# Editing an antibody Fv against ZapA

The target, cell division protein ZapA from Gammaproteobacteria: MSDSSMNVHVTIMDKDYQIACPPSEREALHRAAEELDDRMRVIRSSGNVIGLERIAVMTALNLCYELQQTKGHGQNSSKASTEALQRMMEKLGSALSED

The starting Fv: VH: EVQLQESGPSLVKPSQTLSLTCSVTGDSITRRRQSWIRKFPGNKLEYMGYIDSDGDTGYHPSLKSRISITRDTSKNQHYLQLSSVTTEDTATYYCANDRMKYWGEGTLVTVSA VL: DIVLTQSPATLSVTPGDSVSLSCRASQSVSDYIHWYQQKSHESPRLLIKYASELVSGIPSRFSGSGSGTDFTLSINSVETEDFGMYFCQQSKSSLTTFGGGTKLEIK

Predicted starting complex, target first:
């Protein structure tokens, strides 16, 4: 059986979220949260997108676009990127729904 | 490769304003939070404050009345001002970014009459 | 304000010894503790992120453990290049704080 889930605290845009995560994926979750935070702050810095929800949606759209480009340029890299992105989007969607 | 470099005067008189520049290459200061940290004689570190990707700032409570962090995004630089300095502000000043993974070389500022 | 207390203040060892450095937080920081090394005349160097994640390029003799309020940095078989200051840092709060440091020195 896979690792049992634990609650991991991540901070994104200065807000704390508890994410259920297998212990073996804790480091990957922190890396994903850091990357998401960086990307959201870039979108916010433009001044063109107002509000956390809209910033998150725009960030997710950009990630999906990058994922489509990755599929077009490399199969092995595309597969790994697709799986990682999907896990991130599922965890983020769950966290945002509770708010 | 991300590089940060502090610059400014090495000697400041009490009651004056300490002004430092952090020049960043290899990354845009609008992509992530930029920070200032200082190390006192005796090897104690103090986080002074930050300027965020959108220009929002946060300051250590003990410095809040005396500190200002600003930036010029066209030069990819950010600036520390600390007013009304005393000899207790003698320290090596660092700028850092990427959750303090990358640090400047640091600049020693001595406050002396 | 989250206070980080590091102990001991100074640790004198011989190369080849294994050591543990303690960091205790005044309130829970979950796993948001990071460890830095600072040698004389150098900038701080990030060793460990999130209590236990070894940073790329850092020797595997370094490791970290703990969660909540009690954290440990371990160095297995200290080398001469390891002597210097070690700081813990919490990033649970956006206004982060550092511990007082532990000086690792040659006996």
């Amino acid at each position: 059986m896979s690792d049992s889930s634990m609650n991991v605290h991540v901070t994104i845009m200065d807000k704390d979220y508890q994410i259920a995560c297998p212990p073996s994926e804790r480091e990957a979750l922190h890396r994903a949260a850091e990357e998401l935070d960086d990307r959201m702050r870039v979108i916010r810095s433009s001044g063109n997108v107002i509000g956390l929800e809209r910033i998150a949606v725009m960030t997710a759209l950009n990630l999906c676009y990058e994922l489509q480009q990755t599929k077009g340029h490399g199969q092995n890299s595309s597969k790994a990127s697709t799986e990682a992105l999907q896990r991130m989007m599922e965890k983020l969607g769950s966290a945002l729904s509770e708010d | 490769e991300v590089q940060l470099q502090e610059s400014g005067p090495s000697l400041v008189k009490p009651s004056q304003t300490l002004s430092l520049t952090c020049s960043v290459t290899g990354d845009s200061i609008t992509r992530r939070r930029q920070s200032w940290i200082r190390k006192f004689p005796g090897n104690k570190l103090e986080y002074m404050g930050y300027i965020d990707s959108d220009g929002d700032t946060g300051y250590h409570p003990s410095l809040k009345s005396r500190i200002s962090i600003t930036r010029d995004t066209s030069k990819n630089q950010h600036y520390l001002q600390l007013s009304s300095v005393t000899t207790e502000d003698t320290a090596t000043y660092y700028c850092a970014n990427d959750r303090m993974k990358y640090w400047g070389e640091g600049t020693l500022v001595t406050v002396s009459a | 304000d989250i206070v980080l207390t590091q102990s001991p203040a100074t640790l004198s060892v011989t190369p080849g010894d294994s050591v543990s450095l303690s960091c205790r937080a005044s309130q829970s920081v979950s796993d948001y503790i990071h460890w830095y090394q600072q040698k004389s005349h150098e900038s701080p160097r990030l060793l460990i992120k999130y209590a236990s994640e070894l940073v790329s390029g850092i020797p595997s003799r370094f490791s970290g453990s703990g969660s909540g309020t009690d954290f440990t940095l371990s160095i297995n078989s200290v080398e001469t290049e390891d002597f210097g200051m070690y700081f813990c840092q919490q990033s649970k709060s956006s206004l982060t704080t550092f511990g007082g440091g532990t000086k690792l020195e040659i006996k």

Numbering runs sequentially along each chain, with no antibody scheme applied. Every structure and every effect on binding here is computed, not measured.

The site is mostly helical, running from Arg26 to Ser45 of ZapA, with a neighbouring strand-and-loop segment from Val8 to Asp16. The light chain covers target His9, Arg26, Glu27 and His30. The heavy chain faces target Asp14, Asp37, Asp38, Arg41 and Arg44, and both chains reach Glu34. Each mutant is made from, and compared with, the best design so far, which I call the reference.

## 1. Light Tyr50Val

For the light Tyr50Val mutant, predicted affinity declines sharply. In the reference, this CDR-L2 tyrosine lies against target His30 and Glu34, hydrogen-bonds to Glu34, and uses its backbone to bond to Arg26. The mutant cannot be placed reliably, so we have no new contacts to read. Valine lacks both the ring and the hydroxyl, and is probably too short to replace them.

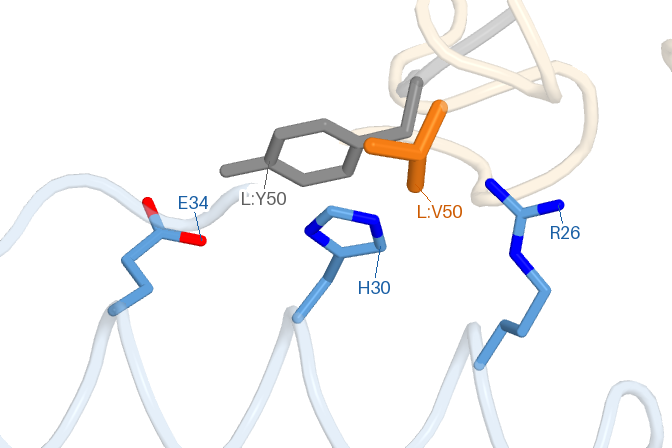
Light Tyr50Val beside target Arg26, His30 and Glu34, with the old side chain gray, the new one orange and the target's residues blue. The close-ups each come from a single predicted structure, whose polar contacts are dashed; the text goes by what most predictions agree on, which may be fewer bonds.

## 2. Light Asp31Glu and Ser94Thr

Light Asp31Glu with Ser94Thr leaves the predicted hold on the target looser. Asp31, in CDR-L1, forms a salt bridge with target Arg26 and a hydrogen bond to His30, while Ser94, in CDR-L3, only grazes Asp14. No trustworthy pose emerges. Glutamate keeps the charge but may overshoot these partners, although the threonine could also be responsible.

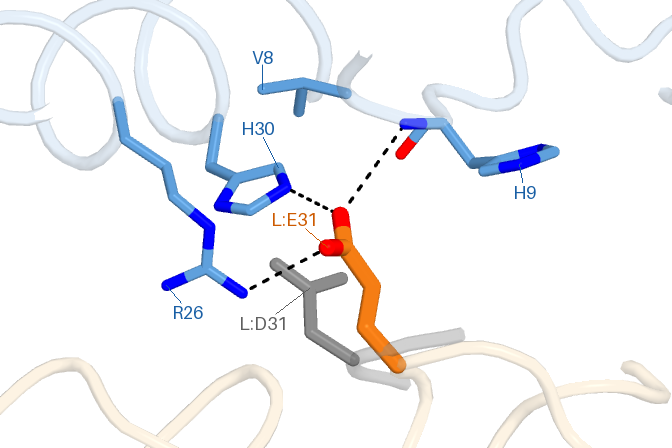
Light Asp31Glu with target Val8, His9, Arg26 and His30.

## 3. Light Ser30Tyr

The light Ser30Tyr mutant shows improved predicted binding. This CDR-L1 position rests on target His9 before and after, and an aromatic ring plausibly covers the imidazole better than a serine can. The gain comes even though light Lys92 loses its salt bridge to target Asp16. Tyr30 is carried forward in the new reference.

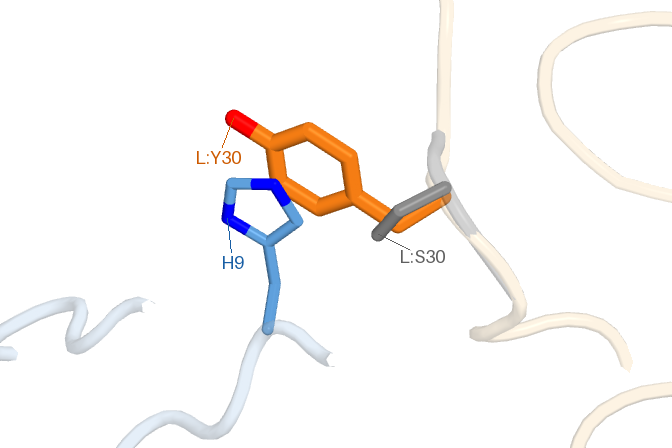
Light Ser30Tyr with target His9.

## 4. Heavy Arg31Asn and light Glu53Arg

Here the edits are heavy Arg31Asn and light Glu53Arg, and the computed outcome is a large decline. Heavy Arg31, in CDR-H1, only brushes target Asp38 and Val42. Light Glu53, in CDR-L2, sits against the like-charged target Glu27 but pairs with the target's own Arg31. Reversing its charge could simply trade one repulsion for another. With paired edits and no dependable pose, that remains a guess.

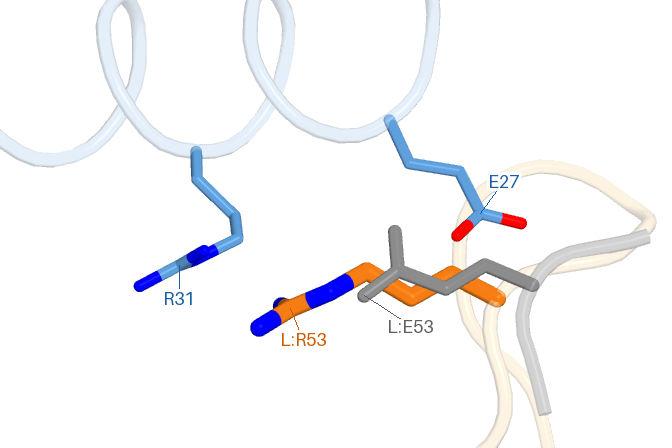
Light Glu53Arg with target Glu27 and Arg31.

## 5. Heavy Thr30Met and Asp54Tyr

Predicted affinity after heavy Thr30Met and Asp54Tyr is greatly reduced. Thr30 hardly reaches target Val42, whereas the methionine packs against Ser45. In CDR-H2, Tyr54 lies against target Arg44 but gives up the aspartate's salt bridge to it. Heavy Asp52 also loses its pairing with target Arg41, and heavy Arg99 its bond to the Glu34 backbone. I suspect the lost charge, though neither edit is isolated.

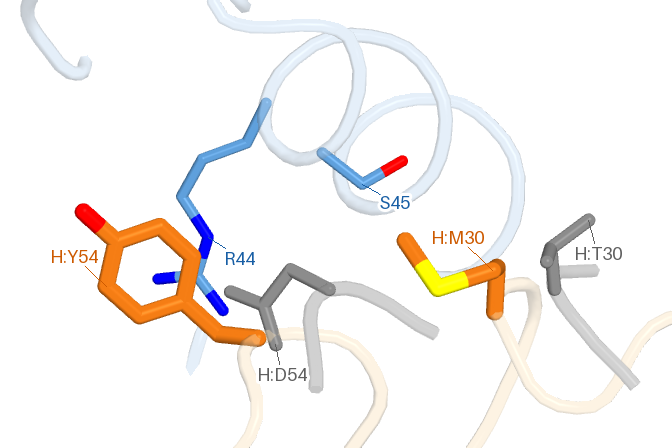
Heavy Asp54Tyr and Thr30Met with target Arg44 and Ser45.

## 6. Heavy Asp54Trp and Arg99His

With heavy Asp54Trp and Arg99His, modelled affinity falls steeply. Besides the acid facing target Arg44, this removes the CDR-H3 arginine that bridges to Asp37 and Asp38 and bonds to the backbone of Glu34. Histidine is shorter and largely uncharged. The mutant's position is uncertain, and either substitution could account for the loss.

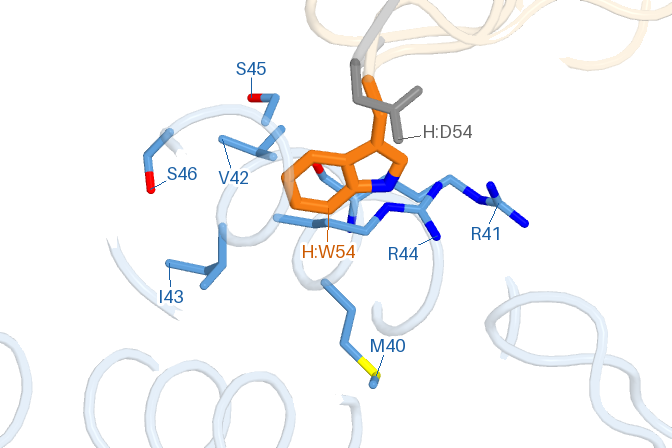
Heavy Asp54Trp, laid onto the earlier design's pose, with target residues Met40 to Ser46.

## 7. Light Glu53Ile

Light Glu53Ile tightens the predicted hold on ZapA. Isoleucine packs against target Arg26 and Glu27, without setting a carboxylate next to Glu27. Relief of that repulsion, together with nonpolar contact, apparently outweighs losing the salt bridge to target Arg31 and the one between light Lys49 and target Glu34. The reference now carries light Tyr30 and Ile53.

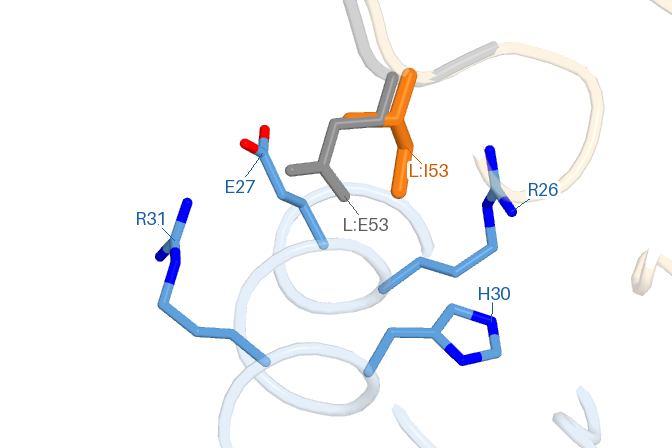
Light Glu53Ile with target Arg26, Glu27, His30 and Arg31.

## 8. Heavy Asp54Glu

The heavy Asp54Glu mutant shows essentially unchanged predicted binding. Glutamate retains the salt bridge to target Arg44 and the contact with Ser45. Nearby, heavy Asp52 and Ser53 lose their interactions with target Arg41, while heavy Arg99 gains a bridge to Glu34. Either length of acid seems acceptable, and the reference keeps Asp54.

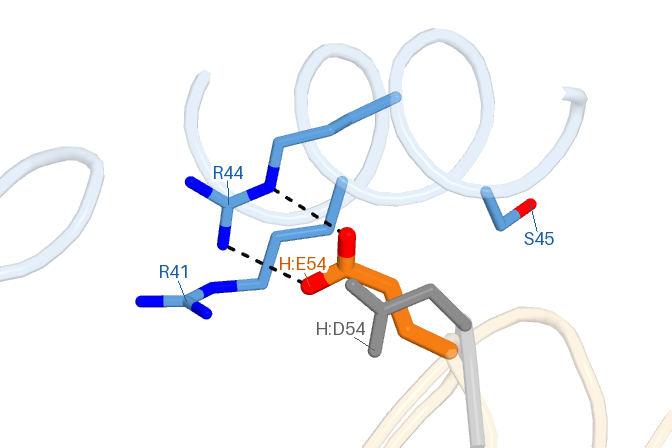
Heavy Asp54Glu with target Arg41, Arg44 and Ser45.

## 9. Heavy Asp54Ile and light Tyr32Phe

Heavy Asp54Ile is combined with light Tyr32Phe, and the prediction is a large decline. Ile54 touches target Arg44 but cannot pair with its charge, and heavy Asp52 and Ser53 let go of Arg41. In CDR-L1, Tyr32 hydrogen-bonds to the backbone of target His9 and Thr11 and touches His30; phenylalanine instead packs on His9 and Val10. Both edits remove polar interactions, so this mutant cannot separate them.

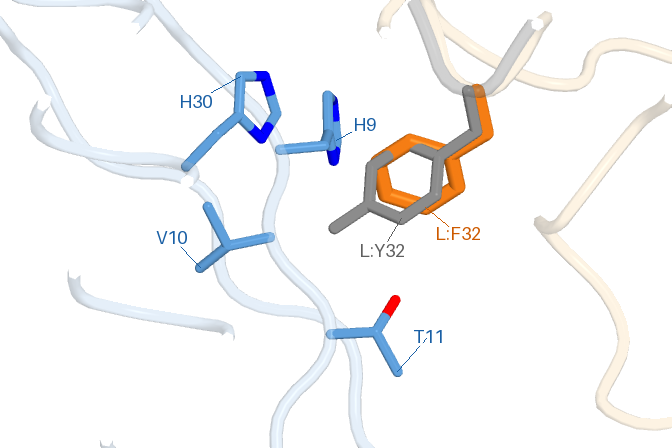
Light Tyr32Phe with target His9, Val10, Thr11 and His30.

## 10. Heavy Asp54Ile

Predicted affinity after heavy Asp54Ile alone is much reduced. Packing against target Arg44 replaces the salt bridge, the Ser45 contact goes, and heavy Arg99 loses its bond to the target Glu34 backbone. This edit is enough to explain the previous decline, and it suggests that this reference needs the negative charge near Arg44.

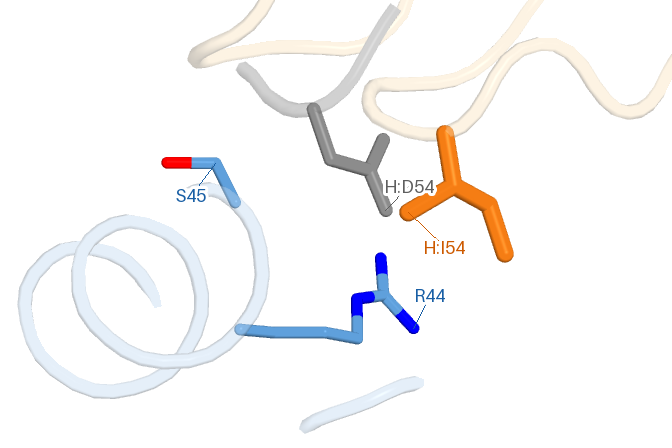
Heavy Asp54Ile with target Arg44 and Ser45.

## 11. Heavy Asp54Ile and light Ser52Asp

For heavy Asp54Ile with light Ser52Asp, computed affinity drops a long way. Light Asp52, in CDR-L2, turns the serine's hydrogen bond with target Arg26 into a salt bridge. Ile54 lies against target Arg44 and Ser45, with no charge to offer, and heavy Asp52 loses its bridge to Arg41. The new pairing with Arg26 evidently does not make up for the isoleucine.

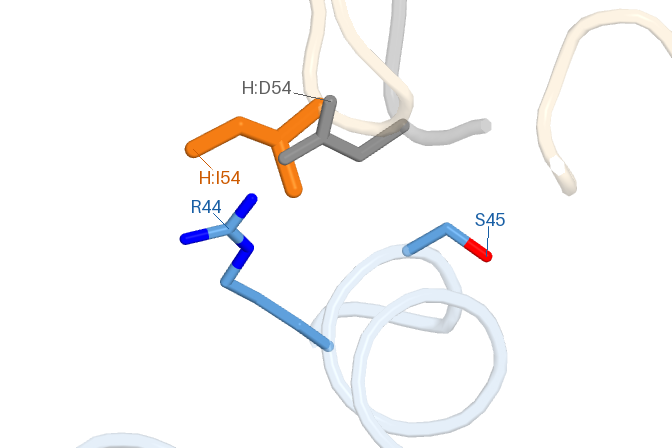
Heavy Asp54Ile, from the double mutant, with target Arg44 and Ser45.

## 12. Light Ile53Phe

Light Ile53Phe leaves the modelled hold about as it was. The ring keeps the contacts with target Arg26 and Glu27 and extends to His30, and light Lys49 regains its bridge to target Glu34. The added contacts bring no clear benefit, so perhaps an uncharged, nonpolar side chain already does most of what is useful here. Ile53 stays.

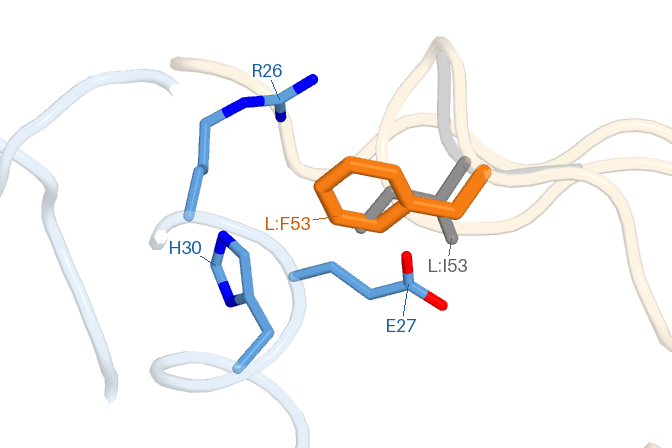
Light Ile53Phe with target Arg26, Glu27 and His30.

## 13. Heavy Arg31Gly and light Ile53Leu

The mutant with heavy Arg31Gly and light Ile53Leu shows reduced predicted binding. Leucine covers target Arg26, Glu27 and His30, much as phenylalanine does, and glycine, like the arginine, only skims the target around Asp38 and Val42. Some salt bridges appear elsewhere while some packing is lost, and the contacts do not explain the decline. Glycine may loosen CDR-H1, but it is not tested alone.

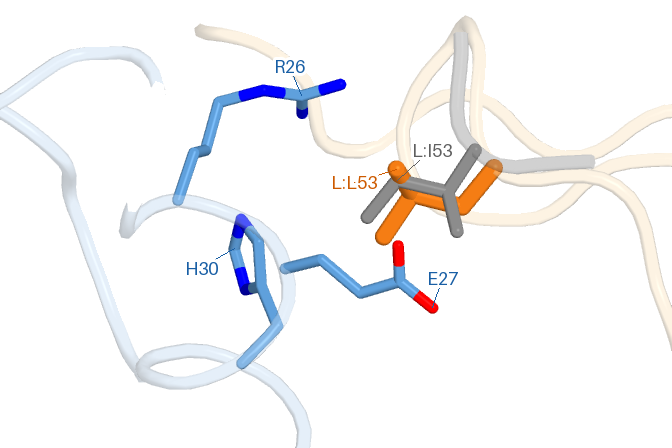
Light Ile53Leu with target Arg26, Glu27 and His30.

## 14. Heavy Ser53Glu and light Tyr32Phe

The edits are heavy Ser53Glu and light Tyr32Phe, and the predicted outcome is an improvement. Where heavy Ser53 merely touches target Arg41, glutamate forms salt bridges with Arg41 and Arg44 and packs against Ser45. Light Phe32 again exchanges hydrogen bonds to the target backbone for packing on His9 and Val10. Heavy Thr30 gains a backbone bond to target Ser45, and heavy Arg33 a bridge to Asp14. An extra acid suits this basic patch, but the credit belongs to the pair, and both enter the reference.

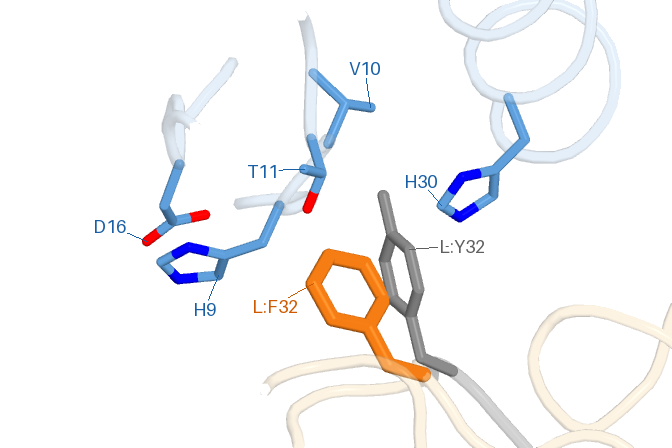
Light Tyr32Phe with target His9, Val10, Thr11, Asp16 and His30.

## 15. Heavy Asp54Ile

Predicted affinity after heavy Asp54Ile on this reference is about unchanged. Isoleucine packs against target Arg44 and Ser45 and gives up the salt bridge as before, yet the earlier penalty is absent. This sequence differs from mutant 9 only by heavy Glu53, which presumably now supplies the charge that Arg44 needs. With nothing gained, Asp54 is retained.

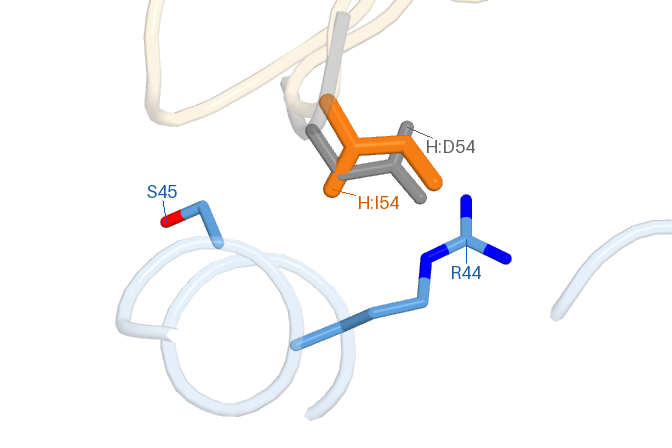
Heavy Asp54Ile with target Arg44 and Ser45.

## 16. Light Ser52Asp

For the light Ser52Asp mutant, predicted affinity holds steady. The hydrogen bond to target Arg26 becomes a salt bridge, while light Ile53 slips off target His30. Arg26 already has a partner in light Asp31, so another acid may add little. The reference keeps its serine.

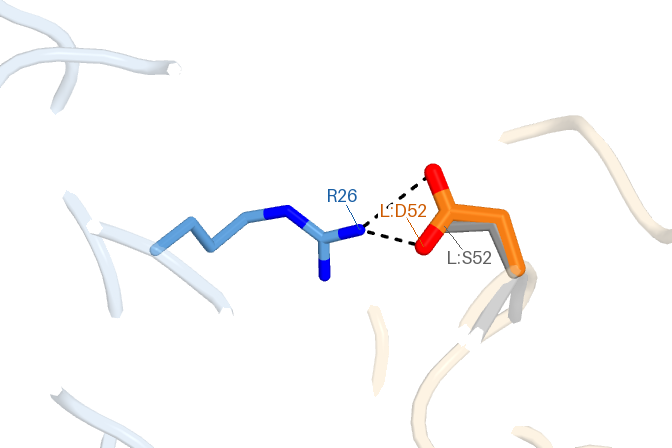
Light Ser52Asp with target Arg26, the old binder laid onto the new pose.

## The best design and what the site favors

The best design overall is mutant 14: VH: EVQLQESGPSLVKPSQTLSLTCSVTGDSITRRRQSWIRKFPGNKLEYMGYIDEDGDTGYHPSLKSRISITRDTSKNQHYLQLSSVTTEDTATYYCANDRMKYWGEGTLVTVSA VL: DIVLTQSPATLSVTPGDSVSLSCRASQSVYDFIHWYQQKSHESPRLLIKYASILVSGIPSRFSGSGSGTDFTLSINSVETEDFGMYFCQQSKSSLTTFGGGTKLEIK

It carries heavy Ser53Glu and light Ser30Tyr, Tyr32Phe and Glu53Ile. It is predicted to bind far better than the starting Fv, and its interface is modelled with confidence.

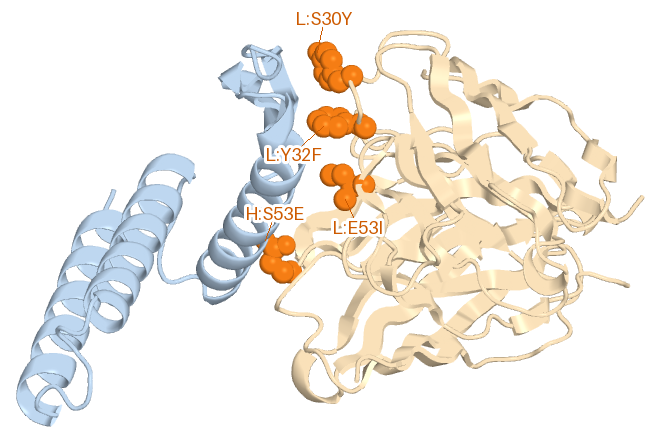
The final complex, with the target pale blue, the binder pale orange and the side chains that differ from the start as orange spheres.

On the heavy side, the predictions favor matching the target's charges. Target Arg41 and Arg44 want acids in CDR-H2, supplied here by heavy Asp52, Glu53 and Asp54. Position 54 accepts either acid, but tolerates isoleucine only once Glu53 is present. Target Asp14, Asp37 and Asp38 are met by heavy Arg32, Arg33 and Arg99, which are sensible to keep, although none is tested alone.

On the light side, they favor aromatic and nonpolar packing: Tyr30 on target His9, Tyr50 across His30 and Glu34, and isoleucine or phenylalanine at 53 beside Glu27. Phe32 fits against His9 and Val10, with its own contribution unresolved. Target Arg26 is served by light Asp31 and by either serine or aspartate at light 52.

The predictions argue against shrinking light Tyr50 to valine, leaving an acid at light 53, or removing the acid at heavy 54 without a replacement next door. Arginine at light 53, glutamate at light 31 and replacements of heavy Arg31 or Arg99 also call for caution, though each appears only alongside another edit.